Biochemist: The surface our minibinder covers is a patch of loops on a polymer-forming cytoskeletal protein from Rhizobium.

The target sequence: MDDLNANIDGSIVLDRDVRFFGSVAGTLTVPAGRRFELHGSVGKDLIVEKGAAAIVAGIVHGTLINKGGDVLLTGVAERLEDRDPARPTRREAVS

The 85-residue starting binder: MKKVLKEALEFYARNASPEQRRELASPRGLEFIRELAREDGYSDEVARRLLRELKKVKGSSKAQSGQIRQLFRSLIRLFIRIIAQ

Here is the predicted structure of the unmutated complex.
Amino acid sequence: MDDLNANIDGSIVLDRDVRFFGSVAGTLTVPAGRRFELHGSVGKDLIVEKGAAAIVAGIVHGTLINKGGDVLLTGVAERLEDRDPARPTRREAVS
Amino acid sequence: MKKVLKEALEFYARNASPEQRRELASPRGLEFIRELAREDGYSDEVARRLLRELKKVKGSSKAQSGQIRQLFRSLIRLFIRIIAQ
Repeated sequence: MDDLNANIDGSIVLDRDVRFFGSVAGTLTVPAGRRFELHGSVGKDLIVEKGAAAIVAGIVHGTLINKGGDVLLTGVAERLEDRDPARPTRREAVS
Repeated sequence: MKKVLKEALEFYARNASPEQRRELASPRGLEFIRELAREDGYSDEVARRLLRELKKVKGSSKAQSGQIRQLFRSLIRLFIRIIAQ
């Protein structure tokens, strides 16, 4: 898993496993088969495809869209959209 | 909105360094929040409400402060949007 600390002005679709500490102005997509850790920020949406895995420890200014991946949300997303009821986004929440 | 505000406040509590908390509580901190609020079309009242909420937060001396240092502006902008709703 590669550590990446960059400021990306647009949107990106991952082509490798990344631990991200920078910022993305647009939307970041985690394709099937990829692992992702967000420690930075996403300016719009974070899309996690079915078959992907993500730990969201940073900030999503738009919607965290979980299409059926293995997603743990310990950071903050302004909106959360679970599109596969069988695989909802998990939280490290205390009720 | 109550839910996301609680989550954002908990994130701030876990991650804000003592230095960041002191800076935010200073007059420069309020000015910074006001500037960010104005950029997004929100009033000075929103900035003051946010500062009041952040002052209530007890931080952790064990916070992993390195992570929020890069995120500080983004976190404040998120708070502003939440408070303004």

How do they meet?

Structural biologist: Every structure and change in binding here is computed rather than measured. Binder F11 on helix 1 and L71, L75 and L78 on helix 5 cover a hydrophobic patch around target I59 and V76. Binder E7 and R81 form salt bridges with target R91 and E78, respectively.

Biochemist: The first step is Q70N/R81K. What happens?

Structural biologist: It comes out ahead in the prediction and becomes the current lead. On helix 5, N70 gives up glancing contacts with target N5 and F21. K81 keeps the salt bridge to target E78 and adds a hydrogen bond to the backbone of target H61, a residue that binder S74 now also bonds. Those bonds may explain the gain.

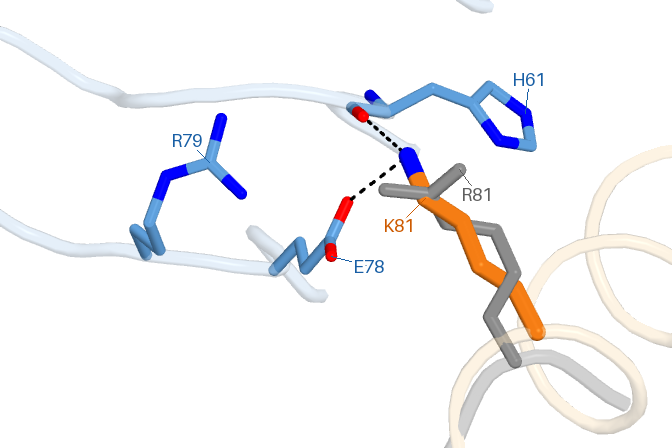
R81K beside target H61, E78 and R79, with the old side chain gray, the new one orange and target residues blue. These views use one predicted model apiece and draw its polar contacts as dashes; only those that persist from model to model count as bonds in the text.

Biochemist: What about E7Q/A8E, on helix 1?

Structural biologist: A large predicted loss, with no reliable placement of the binder. Glutamine lacks the charge that paired with target R91, and glutamate puts a charge where alanine grazed the target's hydrophobic V76. Either could be responsible.

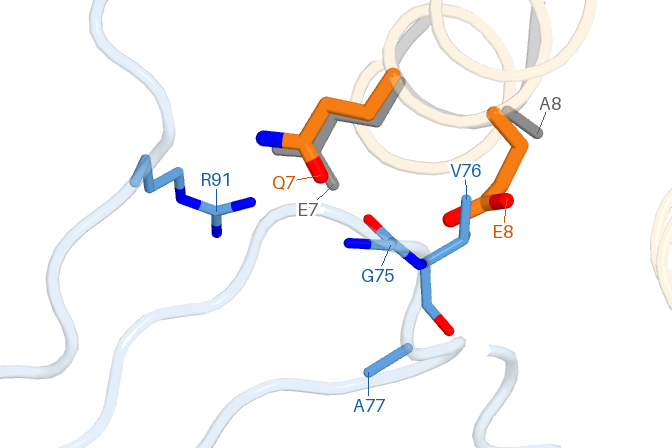
E7Q/A8E laid onto the earlier pose, with target G75, V76, A77 and R91.

Biochemist: And L5S/V46T?

Structural biologist: Computed binding drops sharply, and the binding mode becomes uncertain. Neither original residue holds a steady contact with the target, so perhaps polar replacements on helices 1 and 4 weaken the binder's own packing.

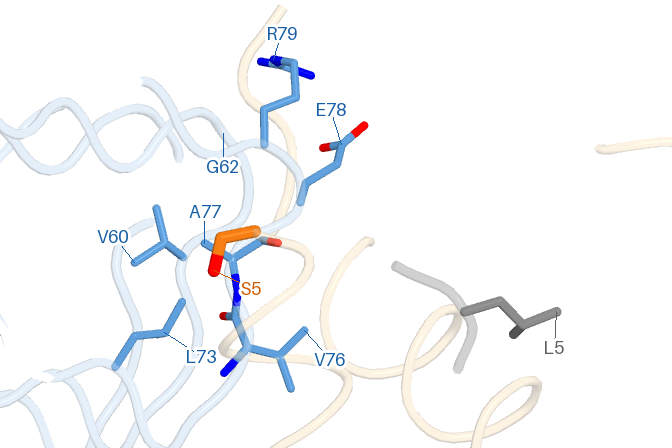
L5S overlaid on the earlier pose, with target residues including V76, A77 and E78.

Biochemist: How does I68Q/L78F fare?

Structural biologist: It scores above the current lead and replaces it. Binder L78 lay against target I59, V76 and E78; the broader phenylalanine also reaches H61 and A77. Q68, in a binder loop, only brushes target N5, so the ring is the likelier contributor, though the substitutions aren't separated.

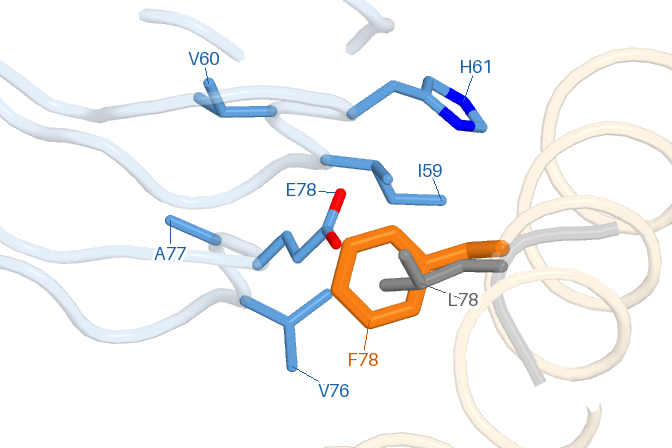
L78F among target I59, H61, V76, A77 and E78.

Biochemist: What does S74A/I82N do?

Structural biologist: Computed binding goes down. Alanine lacks the hydroxyl that bonded target H61. Binder N82 gains a hydrogen bond to target E78, whose salt bridge shifts from binder K81 to K2, but that apparently doesn't compensate.

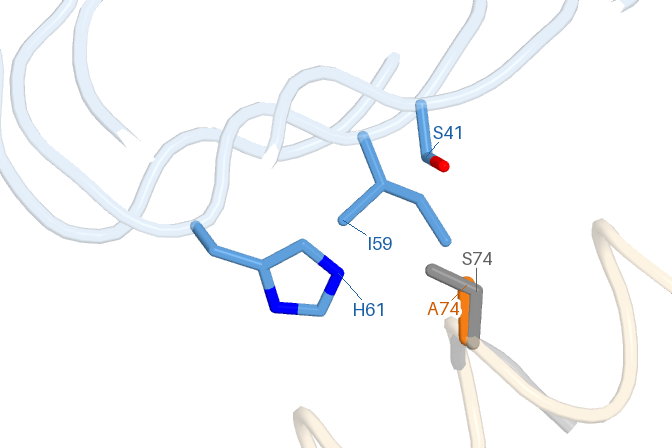
S74A beside target S41, I59 and H61.

Biochemist: And F78Y/Q85R?

Structural biologist: It comes out behind in the prediction. Tyrosine keeps the ring contacts and bonds to the backbone of target A77 and E78, while the binder's terminal R85 turns a hydrogen bond to E78 into a salt bridge. Possible costs are burying the hydroxyl, placing R85 near the target's positive R79, and losing binder K81's packing against E78.

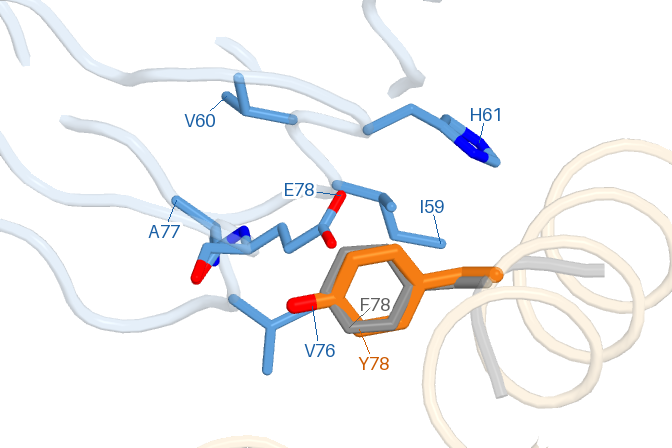
F78Y with target I59, H61, V76, A77 and E78.

Biochemist: What follows from L71T/K81S?

Structural biologist: It is expected to reduce affinity greatly. Threonine only skims target G40 and I59, where leucine rested, and serine loses lysine's links to target H61 and E78. Binder S74's bond to H61 goes too. Both replacements seem too short.

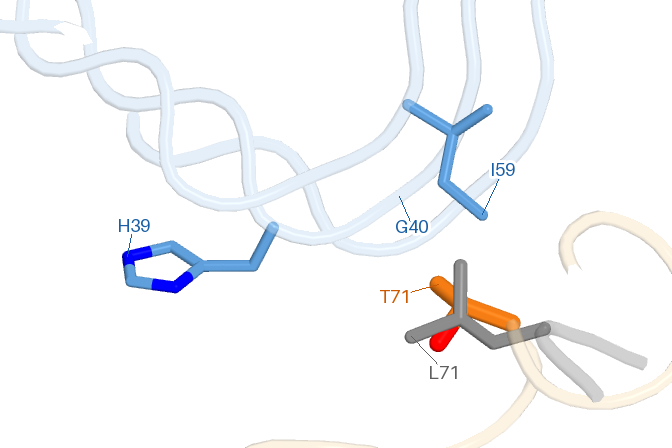
L71T near target H39, G40 and I59.

Biochemist: How about E7W/F78M?

Structural biologist: That scores far below the current lead. Tryptophan lies against target R91 but cannot form the salt bridge. Methionine touches the same target residues as phenylalanine, though a flexible chain may fill the site less well than a ring.

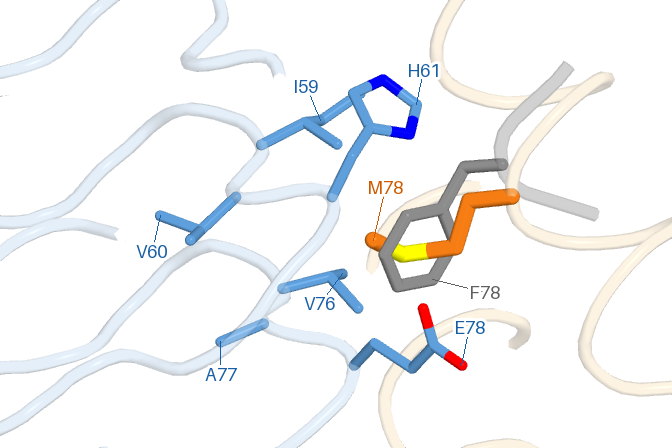
F78M amid target I59, H61, V76, A77 and E78.

Biochemist: And S74M/F78N?

Structural biologist: A heavy predicted loss, leaving no dependable model of the complex. Methionine cannot supply serine's hydroxyl to target H61, and small, polar asparagine probably suits the patch around target I59 and V76 poorly.

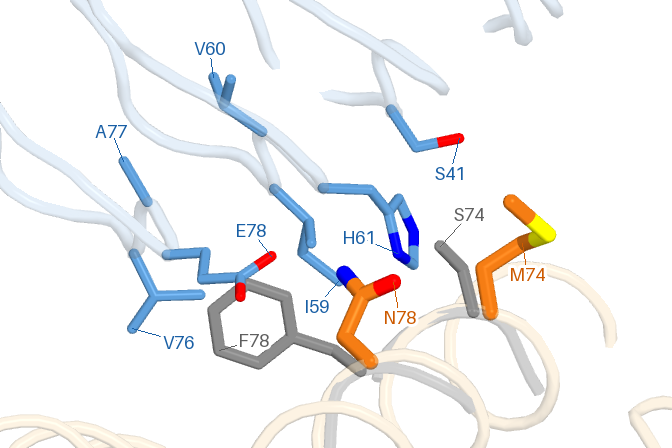
S74M/F78N superimposed on the earlier pose, with target S41, I59, H61 and V76.

Biochemist: What comes of S74F/K81R?

Structural biologist: Computed binding falls steeply. Binder F74 settles against target G22, S23, G40 and S41, giving up the bond to H61. R81 retains only faint contacts in place of lysine's bonds to target H61 and E78. The bulky ring may push helix 5 out of position.

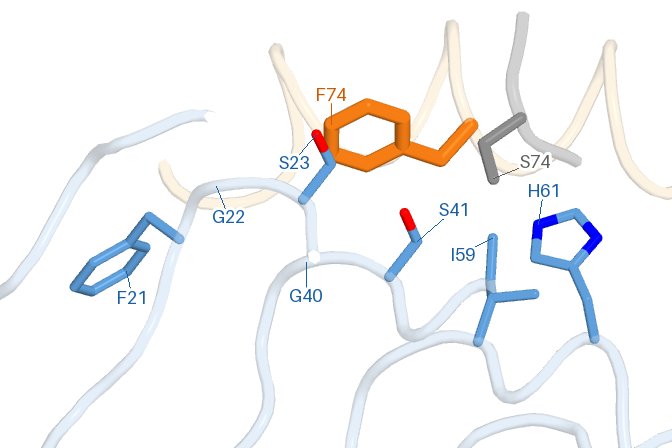
S74F with target G22, S23, G40, S41 and H61.

Biochemist: And the step with Q67M/F79L?

Structural biologist: A large predicted gain, making this the current lead. Neither loop position 67 nor helix 5 position 79 steadily touches the target, before or after. Elsewhere, binder S74 adds a bond to target S41, and binder I82 takes over from K81 in packing against target E78. The helix may sit better, but the contacts don't readily explain so large a change.

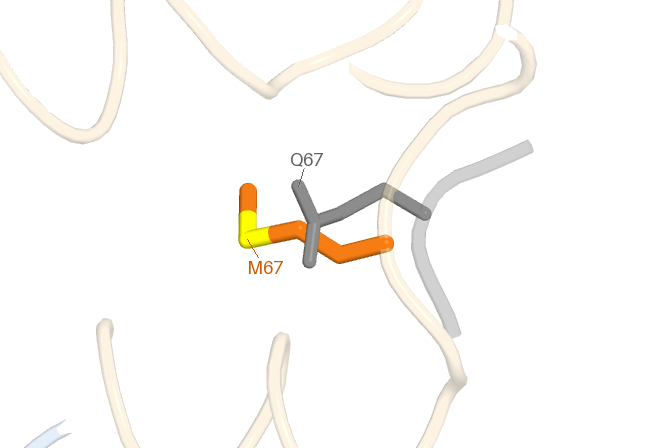
Q67M, with no target residue close enough to draw.

Biochemist: What does N70T/S74T give?

Structural biologist: A predicted loss. Binder position 70 loses a light touch on target N7. At 74, threonine keeps a hydroxyl yet loses the bonds to target S41 and H61, perhaps because its methyl group alters the geometry. Binder F78 also slips off target A77.

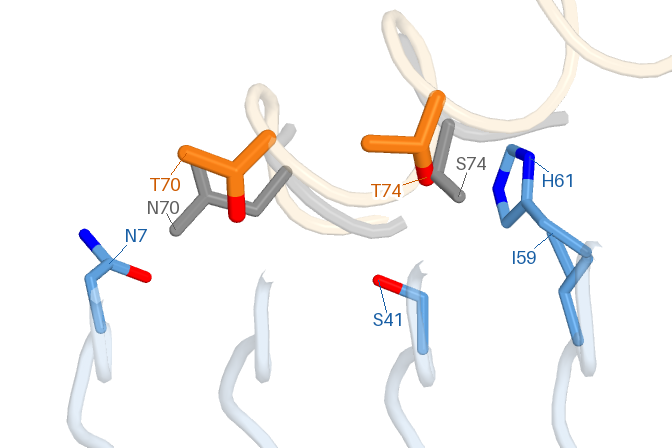
N70T/S74T near target N7, S41, I59 and H61.

Biochemist: How does R14E/L71A compare?

Structural biologist: It comes out far behind in the prediction. On helix 1, arginine's hydrogen bond to the backbone of target T74 gives way to glutamate contacts with target V94 and S95. Alanine loses target G40 and scarcely reaches I59. Both substitutions plausibly cost something.

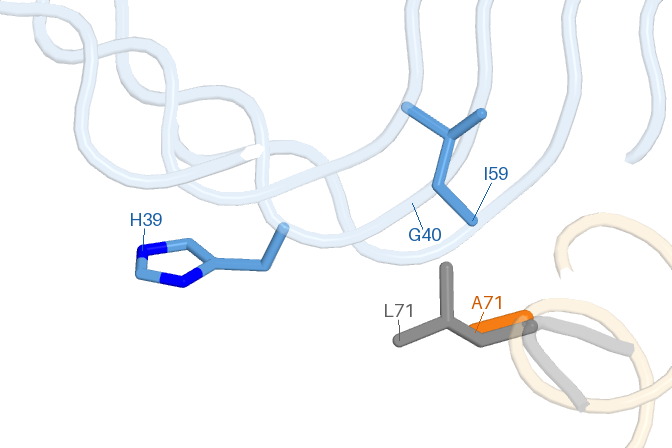
L71A beside target H39, G40 and I59.

Biochemist: And A8V/L71Y?

Structural biologist: It scores below the current lead. Valine sits more fully against target V76 than alanine did, and tyrosine keeps leucine's contacts while bonding to the backbone of target H39. The contacts leave this result unexplained.

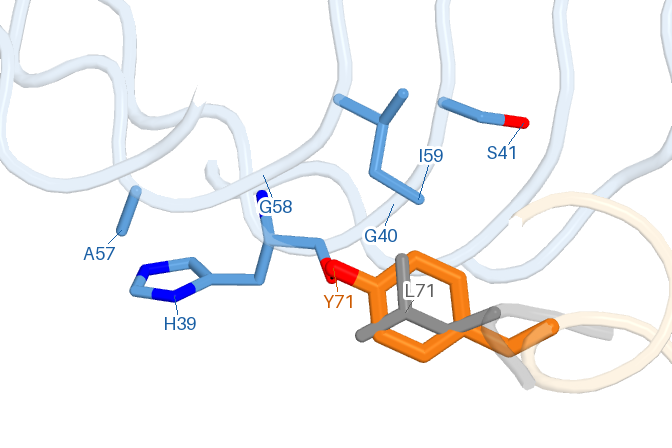
L71Y with target residues including H39, G40 and I59.

Biochemist: What about A8S/I82W?

Structural biologist: That is expected to reduce affinity substantially. Serine still grazes target V76, and tryptophan, like isoleucine, leans on target E78. But binder S74, F78 and K81 lose their links to target S41, A77 and H61, respectively, suggesting that the added bulk may disturb helix 5.

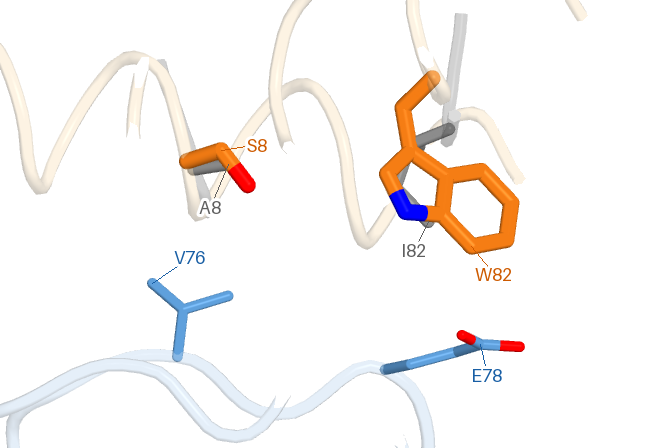
A8S/I82W beside target V76 and E78.

Biochemist: And F78L/K81R?

Structural biologist: Computed binding goes down with these starting residues restored. Arginine keeps lysine's bonds and adds another to target H61, but leucine loses target I59, H61 and A77. Binder S74 also lets go of target S41, and I82 of target E78. Reduced coverage is the likelier cause.

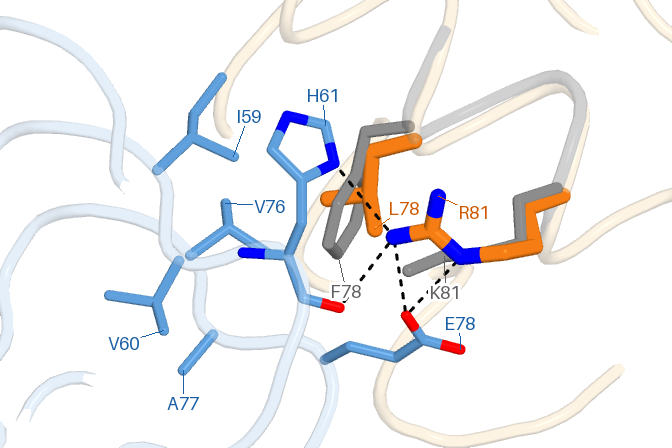
F78L/K81R among target I59, H61, V76, A77 and E78.

Biochemist: Which design is best overall?

Structural biologist: The one carrying Q67M/I68Q/Q70N/L78F/F79L/R81K, which comes out far ahead of the start in the prediction and has a confidently modelled interface.

Its sequence: MKKVLKEALEFYARNASPEQRRELASPRGLEFIRELAREDGYSDEVARRLLRELKKVKGSSKAQSGMQRNLFRSLIRFLIKIIAQ

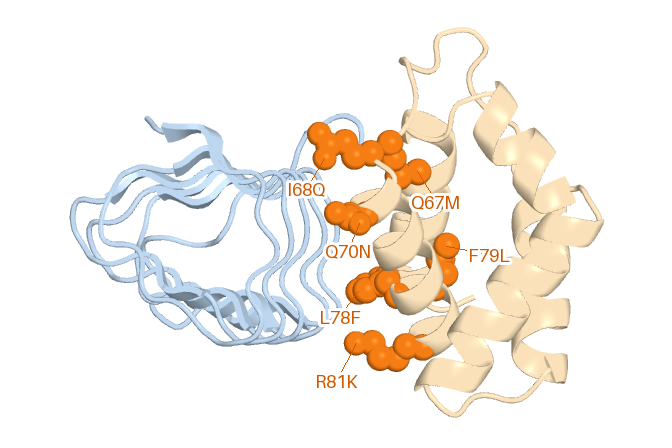
The final complex, with the target pale blue, the binder pale orange and side chains that differ from the start as orange spheres.

Biochemist: So what does this target want from a binder?

Structural biologist: The predictions favor hydrophobic cover over target I59 and V76, supplied by binder F11, L71, L75 and F78. Around it they favor well-placed polar groups: a small S74 for target S41 and H61, K81 for the target's H61 backbone and E78, an acidic E7 for target R91, and R14 for the target's T74 backbone. Binder V4, I82 and Q85 also meet target E78.

Substitutions come in pairs here, so individual blame is an inference. Still, the predictions argue against removing the charge at binder position 7, shortening 71 or 81, replacing S74 or F78, putting large aromatics at 71 or 82, or making 5 and 46 polar. Extra contacts alone don't ensure a predicted gain, and positions away from the interface can matter greatly.